The target is deoxyuridine 5'-triphosphate nucleotidohydrolase from Hamiltosporidium, an enzyme that hydrolyzes dUTP. The site covers a strand and loop near its N-terminus, along with neighboring residues from farther along the chain.

Target sequence: MTYTIKKIHHDAKVPHRQTSGSAGYDLYTCTSGKIAPETTAFIHTGILLEVPYLTLILPRSGLASKHLIDVSGEYIPPNKLQEIVVCVTNYGKEEFIYNVNDRIAQMVFTFCN

Starting antibody Fv: VH: QVQLVQSGAEVKKPGSSVKVSCKASGGTLRKDLVSWVRQAPGQGLEWMGWILPTISLTNYAQKFQGRVIITADESSNTAYMELNSLKSEDTAVYYCAKNPDPDENKKVEEYDNPLAIWGQGTMVTVSS VL: DIVLTQTPLSLPVSLGDQASISCRSSQSLENSEGNSLLHWYLQKPGQSPKLLIYKVSNRASGVPDRFSGSGSGTDFTLKISRVEAEDLGVYFCSQVDSYLSVTFGAGTKLELK

Folding the sequences together gives this model.
Amino acid sequence: MTYTIKKIHHDAKVPHRQTSGSAGYDLYTCTSGKIAPETTAFIHTGILLEVPYLTLILPRSGLASKHLIDVSGEYIPPNKLQEIVVCVTNYGKEEFIYNVNDRIAQMVFTFCN
Amino acid sequence: QVQLVQSGAEVKKPGSSVKVSCKASGGTLRKDLVSWVRQAPGQGLEWMGWILPTISLTNYAQKFQGRVIITADESSNTAYMELNSLKSEDTAVYYCAKNPDPDENKKVEEYDNPLAIWGQGTMVTVSS
Amino acid sequence: DIVLTQTPLSLPVSLGDQASISCRSSQSLENSEGNSLLHWYLQKPGQSPKLLIYKVSNRASGVPDRFSGSGSGTDFTLKISRVEAEDLGVYFCSQVDSYLSVTFGAGTKLELK
């Protein structure tokens, strides 16, 4: 199995599984910022990924319930090197603040045949 | 051992453009960040930008944004730097340089961007 | 913008002397993992620069152990325990920032008295 993970930002953090055997990998921001109510932002991980699987970008457990944050369900095609960028919408009434290396989403690999 | 061989010296008039090539041998540029760095006579080093050839991803120093174009041709294993609207202040030696080859045993490639491998330099003279 | 200030700009020495070159950054170079992407280069007359020290203290391949690097945060030092004729030239520090952009110091010329 061949895959590539490249850090292209000095603050990027490699996606990490919380437990062995977990299907999901945490995705971390490489920047800090704010998302105003009812706006959408693209949050960068600073990670280029190329894997032989379809990759899904999914919400992180609990984030929506605590902050009314939606992560748009996106996918990364297999065998294409690209930066993982997370599309995040704040549908709450308060500003959403994130800090460098906060866990903002997760990714899950799927098999493609 | 990867070696970087650059195109020859050029003399240019103000207002023109120059395109310097940087050909790798002994390895591929495909996985590398390839940087361009210049040095005016008697002066220090000035980073201009990098390219990741596989996906043509570039990052330019703010000073050169809008004047520099960095490209690569994977089939010829060659990177290029084009500088437009030349001025006498652009007289310099232009270097290509790259990070060390990735460690095959590592799962994650980190671009620390230490410029470990340098071309021989290309003198570009802009005379008015 | 990060500014690197090297001192001294000229360092006259006798062969066998200990030499010390300073590189000071306008802001901390520490990334979120605690690493500083601070590198040192030597350029001998008529030659391309050569990587000497990477990530503060790691010697590049083939660099003699008389060269050592140290520092953290904003203050970094390159030391040569016993200067040899082949060590003469201009020393540059550099730092790597977000999306791997590079800044160089102005250089320190190590020359014979």
């Amino acid at each position: 199995m061949t895959y590539t993970i490249k850090k292209i930002h000095h603050d990027a953090k490699v996606p990490h599984r919380q437990t062995s055997g977990s299907a999901g990998y945490d995705l971390y921001t490489c920047t800090s910022g704010k998302i105003a109510p009812e706006t959408t932002a693209f949050i960068h991980t600073g990670i280029l990924l190329e894997v032989p699987y379809l990759t899904l970008i999914l919400p992180r457990s609990g984030l929506a319930s605590k902050h009314l944050i939606d992560v748009s369900g996106e996918y990364i095609p297999p065998n294409k090197l690209q930066e993982i960028v997370v599309c995040v919408t704040n549908y709450g009434k308060e500003e959403f603040i994130y800090n460098v290396n906060d866990r903002i989403a997760q990714m899950v690999f799927t098999f493609c045949n | 051992q990867v070696q970087l061989v650059q195109s020859g010296a050029e003399v240019k008039k103000p207002g023109s453009s120059v395109k310097v090539s940087c050909k790798a041998s002994g390895g591929t540029l495909r996985k590398d960040l390839v940087s361009w760095v210049r040095q005016a006579p008697g002066q220090g080093l000035e980073w201009m930008g990098w390219i990741l050839p596989t996906i043509s991803l570039t990052n330019y120093a703010q000073k050169f944004q809008g004047r520099v174009i960095i490209t690569a041709d994977e089939s010829s294993n060659t990177a290029y730097m084009e500088l437009n609207s030349l001025k006498s202040e652009d007289t310099a030696v232009y270097y290509c340089a790259k990070n060390p080859d990735p460690d095959e045993n590592k799962k994650v490639e980190e671009y620390d961007n230490p410029l470990a491998i340098w071309g021989q330099g290309t003198m570009v003279t802009v005379s008015s | 913008d990060i500014v690197l200030t090297q001192t001294p700009l000229s360092l006259p020495v006798s062969l066998g002397d200990q030499a010390s070159i300073s590189c000071r950054s306008s802001q901390s170079l520490e990334n979120s993992e605690g690493n500083s992407l601070l590198h040192w280069y030597l350029q001998k007359p008529g030659q391309s620069p050569k990587l000497l020290i990477y990530k503060v203290s790691n010697r590049a391949s083939g660099v003699p152990d008389r060269f050592s690097g140290s520092g953290s945060g904003t203050d970094f030092t390159l030391k040569i325990s016993r200067v040899e004729a082949e060590d003469l030239g201009v020393y540059f520090c550099s730092q790597v920032d977000s999306y791997l952009s590079v800044t160089f110091g102005a250089g320190t010329k190590l020359e014979l008295k």

HC and LC mark the binder's heavy and light chains, each numbered sequentially. All structures and binding changes described here come from computation, not experiment.

## Trial 1: HC I55F+L57Y

In CDR-H2, HC I55 rests against target L81, while HC L57 only grazes target I8. With both replaced by aromatics, the modelled interaction gets weaker.

HC F55 still meets L81 and HC Y57 packs against I8, but LC S32 loses its packing and one hydrogen bond at target D11. The larger rings may shift how the antibody sits, though neither can be blamed individually.

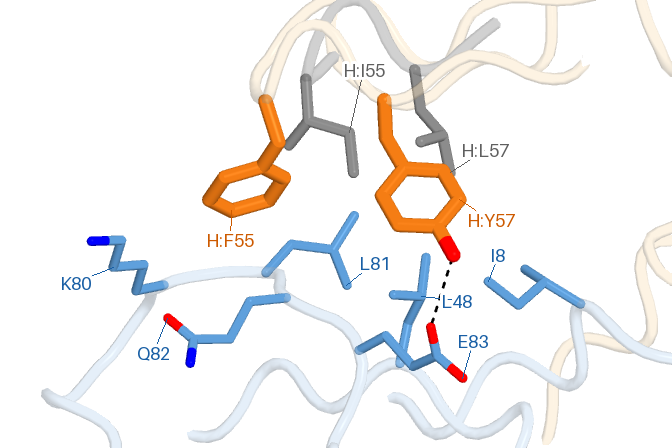
HC I55F+L57Y near target I8 and L81, with old side chains gray, new ones orange and target residues blue. In every panel, a dashed line is a polar contact in that particular model; the text goes by what most predictions agree on, which may be fewer bonds.

## Trial 2: HC E109Q+LC D97L

HC E109, in CDR-H3, pairs its backbone with target I5 and K7, and packs and forms a salt bridge with target K6. LC D97, in CDR-L3, hardly reaches target H10. The double substitution outperforms in silico and becomes the working design.

HC Q109 gives up the salt bridge but keeps the other contacts, and LC L97 packs against H10. New backbone hydrogen bonds join HC K107 to I5 and LC S98 to H10, although LC S32 loosens at target D11. Better packing and backbone pairing may outweigh the lost charge pair, but the two substitutions' contributions cannot be separated.

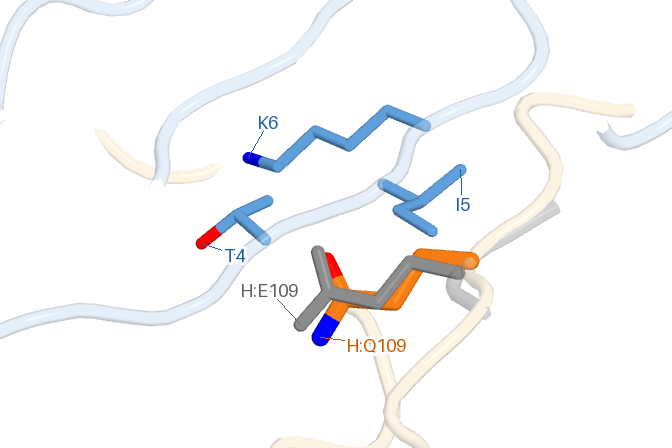
HC E109Q beside target T4, I5 and K6.

## Trial 3: LC S98H

LC S98 hydrogen-bonds through its backbone to target H10. Histidine here underperforms in silico.

Those bonds disappear, and the new residue only brushes target H9 and H10. The ring may be hard to accommodate with the loop held this close.

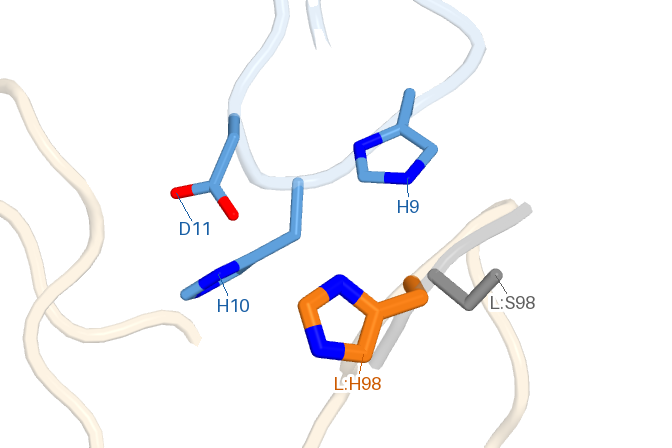
LC S98H beside target H9, H10 and D11.

## Trial 4: HC V108F

HC V108, in CDR-H3, nestles against target I5, K7 and V14. Phenylalanine leaves the modelled interaction about the same, so valine stays.

The ring packs only against I5, and HC K107 loses its backbone bond there. Meanwhile, HC K31 gains a salt bridge to target E50 and LC S32 regains a hydrogen bond to target D11. These gains and losses plausibly cancel.

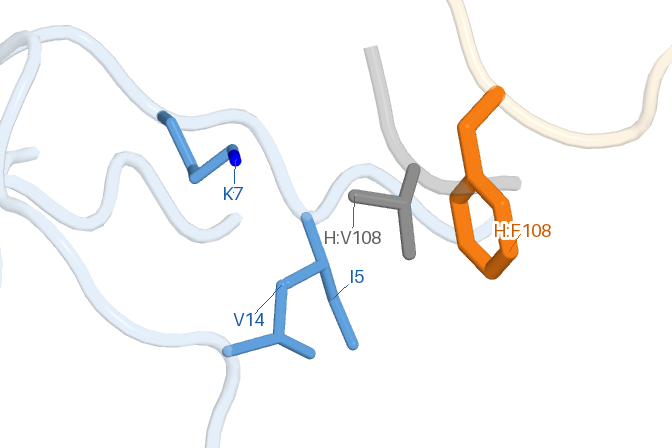
HC V108F with target I5, K7 and V14.

## Trial 5: LC S32T

In CDR-L1, LC S32 hydrogen-bonds to target N101 and, through its backbone, to target D11. With threonine the modelled interaction gets stronger, and the substitution is carried forward.

Both bonds survive, and the residue now packs against both partners. Threonine keeps the hydroxyl while adding a methyl group, which probably fills spare space well enough to offset losing the backbone bond between HC K107 and target I5.

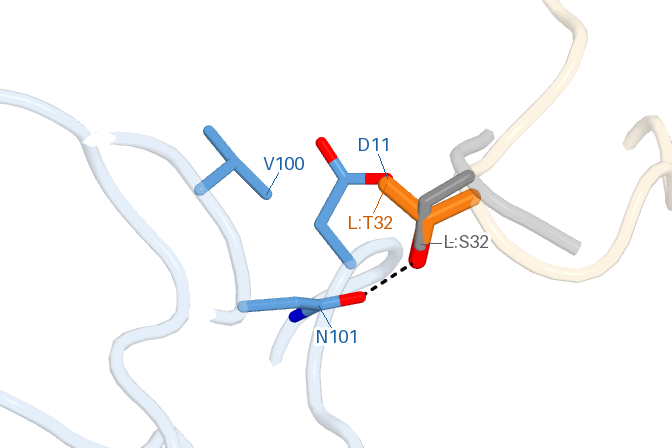
LC S32T with target D11, V100 and N101.

## Trial 6: LC S98D

Aspartate replaces LC S98, whose backbone bonds to target H10. The result underperforms the working design in silico.

The same bonds remain, and the only loss is HC V108's packing against target K7. The contacts explain little here, though placing a charge close to the interface may carry a cost.

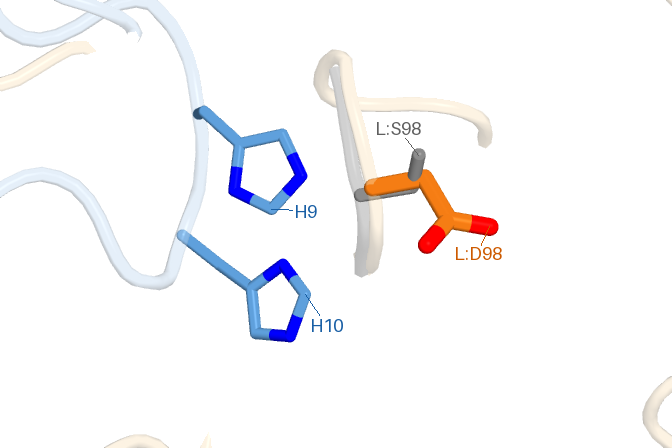
LC S98D next to target H9 and H10.

## Trial 7: LC Y99I

LC Y99, in CDR-L3, packs against target I8, H9, H44 and E83, and hydrogen-bonds to the last two. The modelled interaction weakens with isoleucine.

The shorter side chain makes only glancing contact with I8 and H9, and loses H44 and E83 altogether. Contacts gained elsewhere, including at target H10, apparently cannot replace the ring's reach and its hydroxyl.

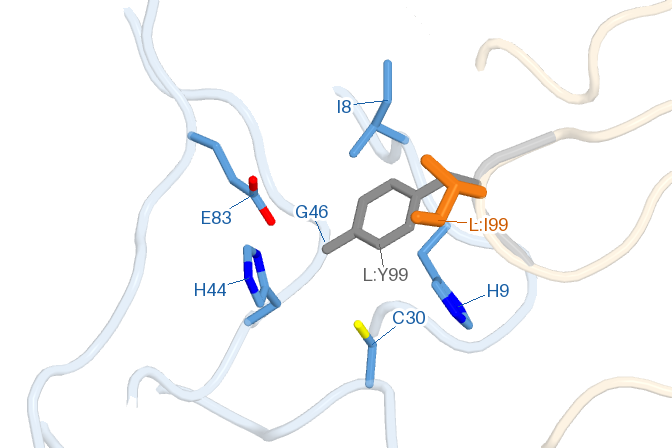
LC Y99I among target I8, H9, H44 and E83.

## Trial 8: LC Y99V

Valine now replaces the tyrosine spanning target I8, H9, H44 and E83. This time the modelled interaction gets much weaker.

LC V99 scarcely reaches the target. Its neighbors suffer too: LC L97 stops packing against target H10, and LC S98 loses its backbone pairing there. The tyrosine probably helps seat the whole loop, and valine fills even less of its space than isoleucine.

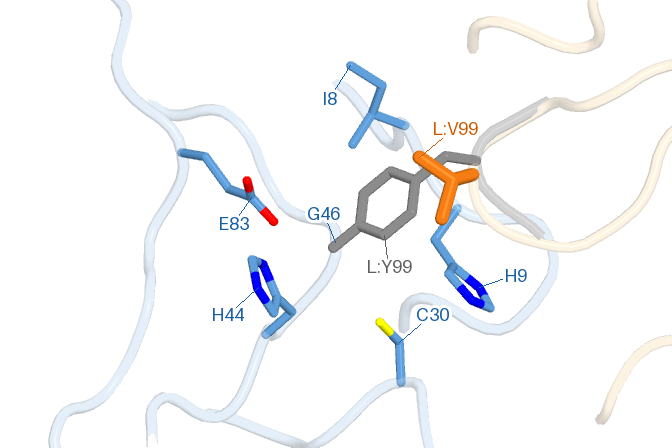
LC Y99V among target I8, H9, H44 and E83.

## Trial 9: LC S98A

This substitution removes the hydroxyl from LC S98, the backbone partner of target H10. In silico, it underperforms.

Alanine packs against target H9 and keeps one hydrogen bond to H10, but the backbone pairing goes, as does LC L97's packing. Since histidine and aspartate also fall short, a small, neutral, polar side chain seems to suit this loop best.

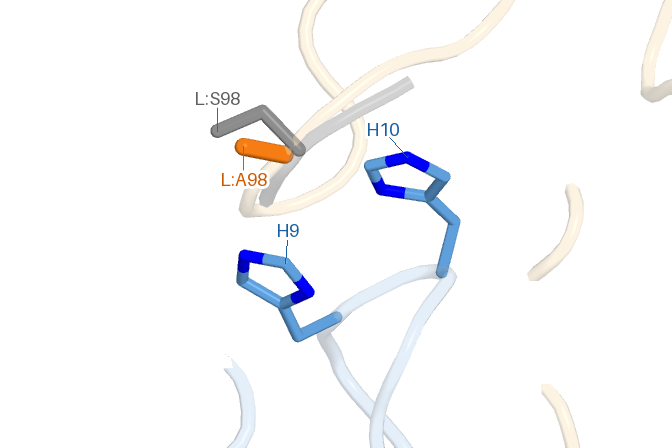
LC S98A next to target H9 and H10.

## Trial 10: HC L52D

HC L52, in CDR-H2, lies at the edge of contact with target L48 and L81. Aspartate makes the modelled interaction far weaker.

The drop comes despite a new salt bridge to target K6. A likely reason is that stripping water from a carboxylate beside two leucines costs more than the charge pair returns.

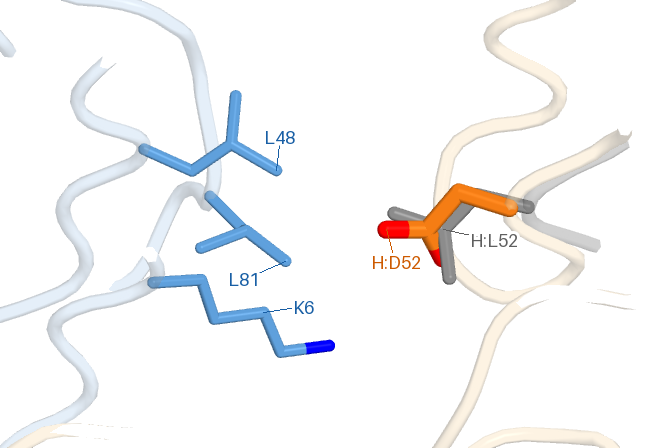
HC L52D near target K6, L48 and L81.

## Trial 11: HC Y111F

HC Y111, in CDR-H3, packs against target K6 and I8, hydrogen-bonds to K6 and pairs its backbone with target K7. Phenylalanine outperforms it in silico and joins the working design.

The packing persists, although both hydrogen bonds go. HC Q109 now bonds to K6, and HC K107 recovers its backbone pairing with target I5. The ring appears to be the useful part, with glutamine taking over the hydroxyl's polar role.

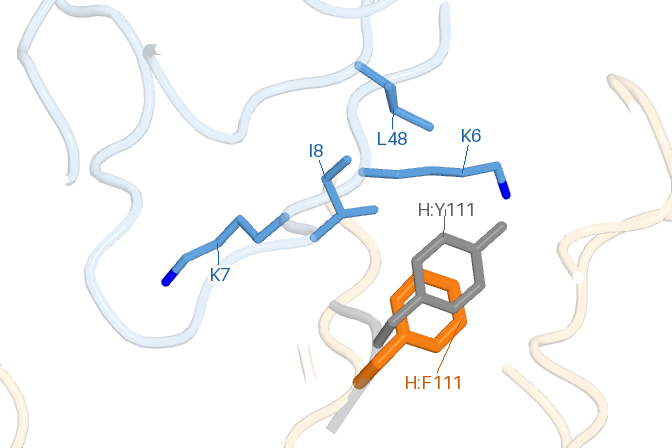
HC Y111F with target K6, K7 and I8.

## Trial 12: HC I55V

HC I55 leans on target L81. Shortening it to valine weakens the modelled interaction.

Valine still touches L81, so the contacts offer no clear explanation. Isoleucine may simply fit this greasy spot more closely.

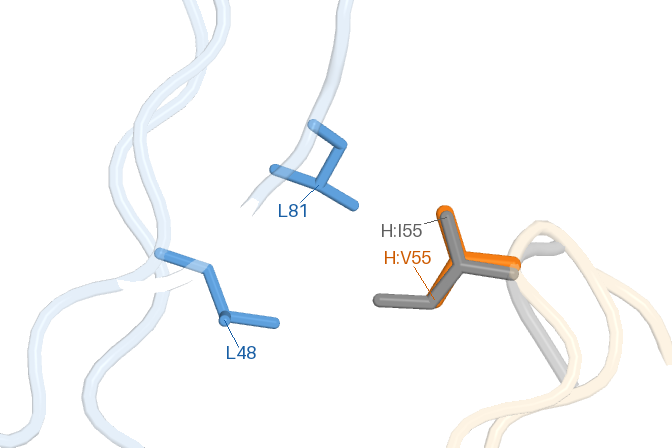
HC I55V near target L48 and L81.

## Trial 13: HC K31D

HC K31, in CDR-H1, makes a backbone hydrogen bond to target K6. The charge reversal underperforms in silico.

That bond remains, but no salt bridge to K6 forms. LC Y99 gains packing against target H44, while HC V108's contact with target K7 and LC S98's backbone pairing with target H10 are lost. The cost may therefore be indirect.

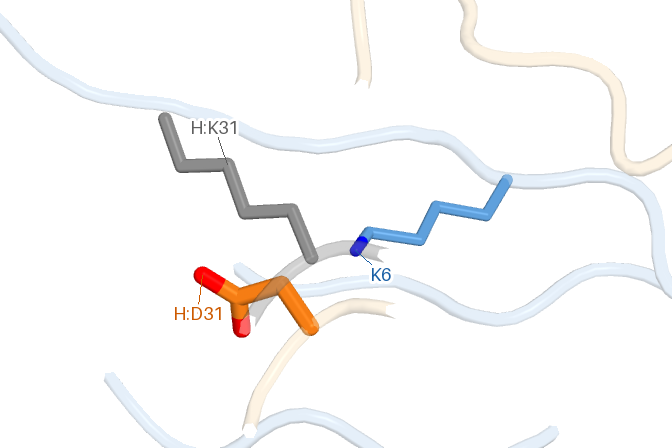
HC K31D beside target K6.

## Trial 14: HC K31D+F111L

HC K31 bonds through its backbone to target K6, and HC F111 packs against K6 and target I8. Changing both gives a weaker modelled interaction than the working design's.

HC D31 keeps its bond, and HC L111 keeps the packing while adding backbone pairing with target K7. Nothing lost explains the decline. Because HC K31D underperforms alone, leucine's own effect remains uncertain.

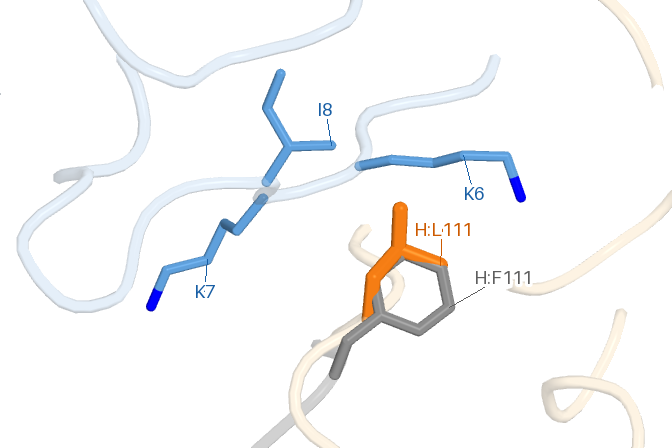
HC F111L with target K6, K7 and I8.

## The resulting design

The best design comes from trial 11 and carries HC E109Q+Y111F and LC S32T+D97L. It far outperforms the start in silico, and its interface is predicted with confidence.

Final sequence: VH: QVQLVQSGAEVKKPGSSVKVSCKASGGTLRKDLVSWVRQAPGQGLEWMGWILPTISLTNYAQKFQGRVIITADESSNTAYMELNSLKSEDTAVYYCAKNPDPDENKKVQEFDNPLAIWGQGTMVTVSS VL: DIVLTQTPLSLPVSLGDQASISCRSSQSLENTEGNSLLHWYLQKPGQSPKLLIYKVSNRASGVPDRFSGSGSGTDFTLKISRVEAEDLGVYFCSQVLSYLSVTFGAGTKLELK

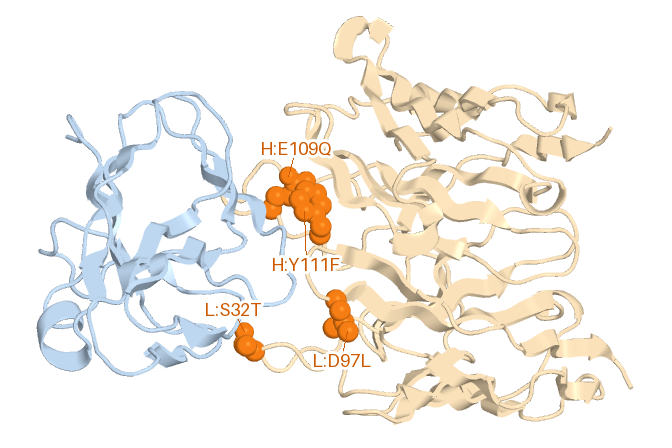
The final complex, with the target pale blue, the binder pale orange and side chains that differ from the start shown as orange spheres.

## What this target wants

Along target I5 to I8, the predictions favor backbone pairing from HC K107 and Q109, with hydrophobic packing from HC V108, HC F111 and LC L100. Phenylalanine beats tyrosine at HC 111 but adds nothing at HC 108. The acidic HC E110 and LC E33 form salt bridges with target K7, though neither is tested by substitution.

Around target H9 to D11, the predictions favor serine at LC 98 and threonine at LC 32, which also reaches target V100 and N101. LC N31 and L97 pack against H10, the leucine supported only in combination with HC E109Q. Tyrosine is preferred at LC 99, where it extends to target H44 and E83, and isoleucine at HC 55, against target L81.

The predictions argue against shrinking LC Y99 or HC I55, replacing LC S98, or putting aromatics at both HC 55 and 57. They also disfavor aspartate at HC 31 and especially HC 52, however inviting the charge on target K6 looks.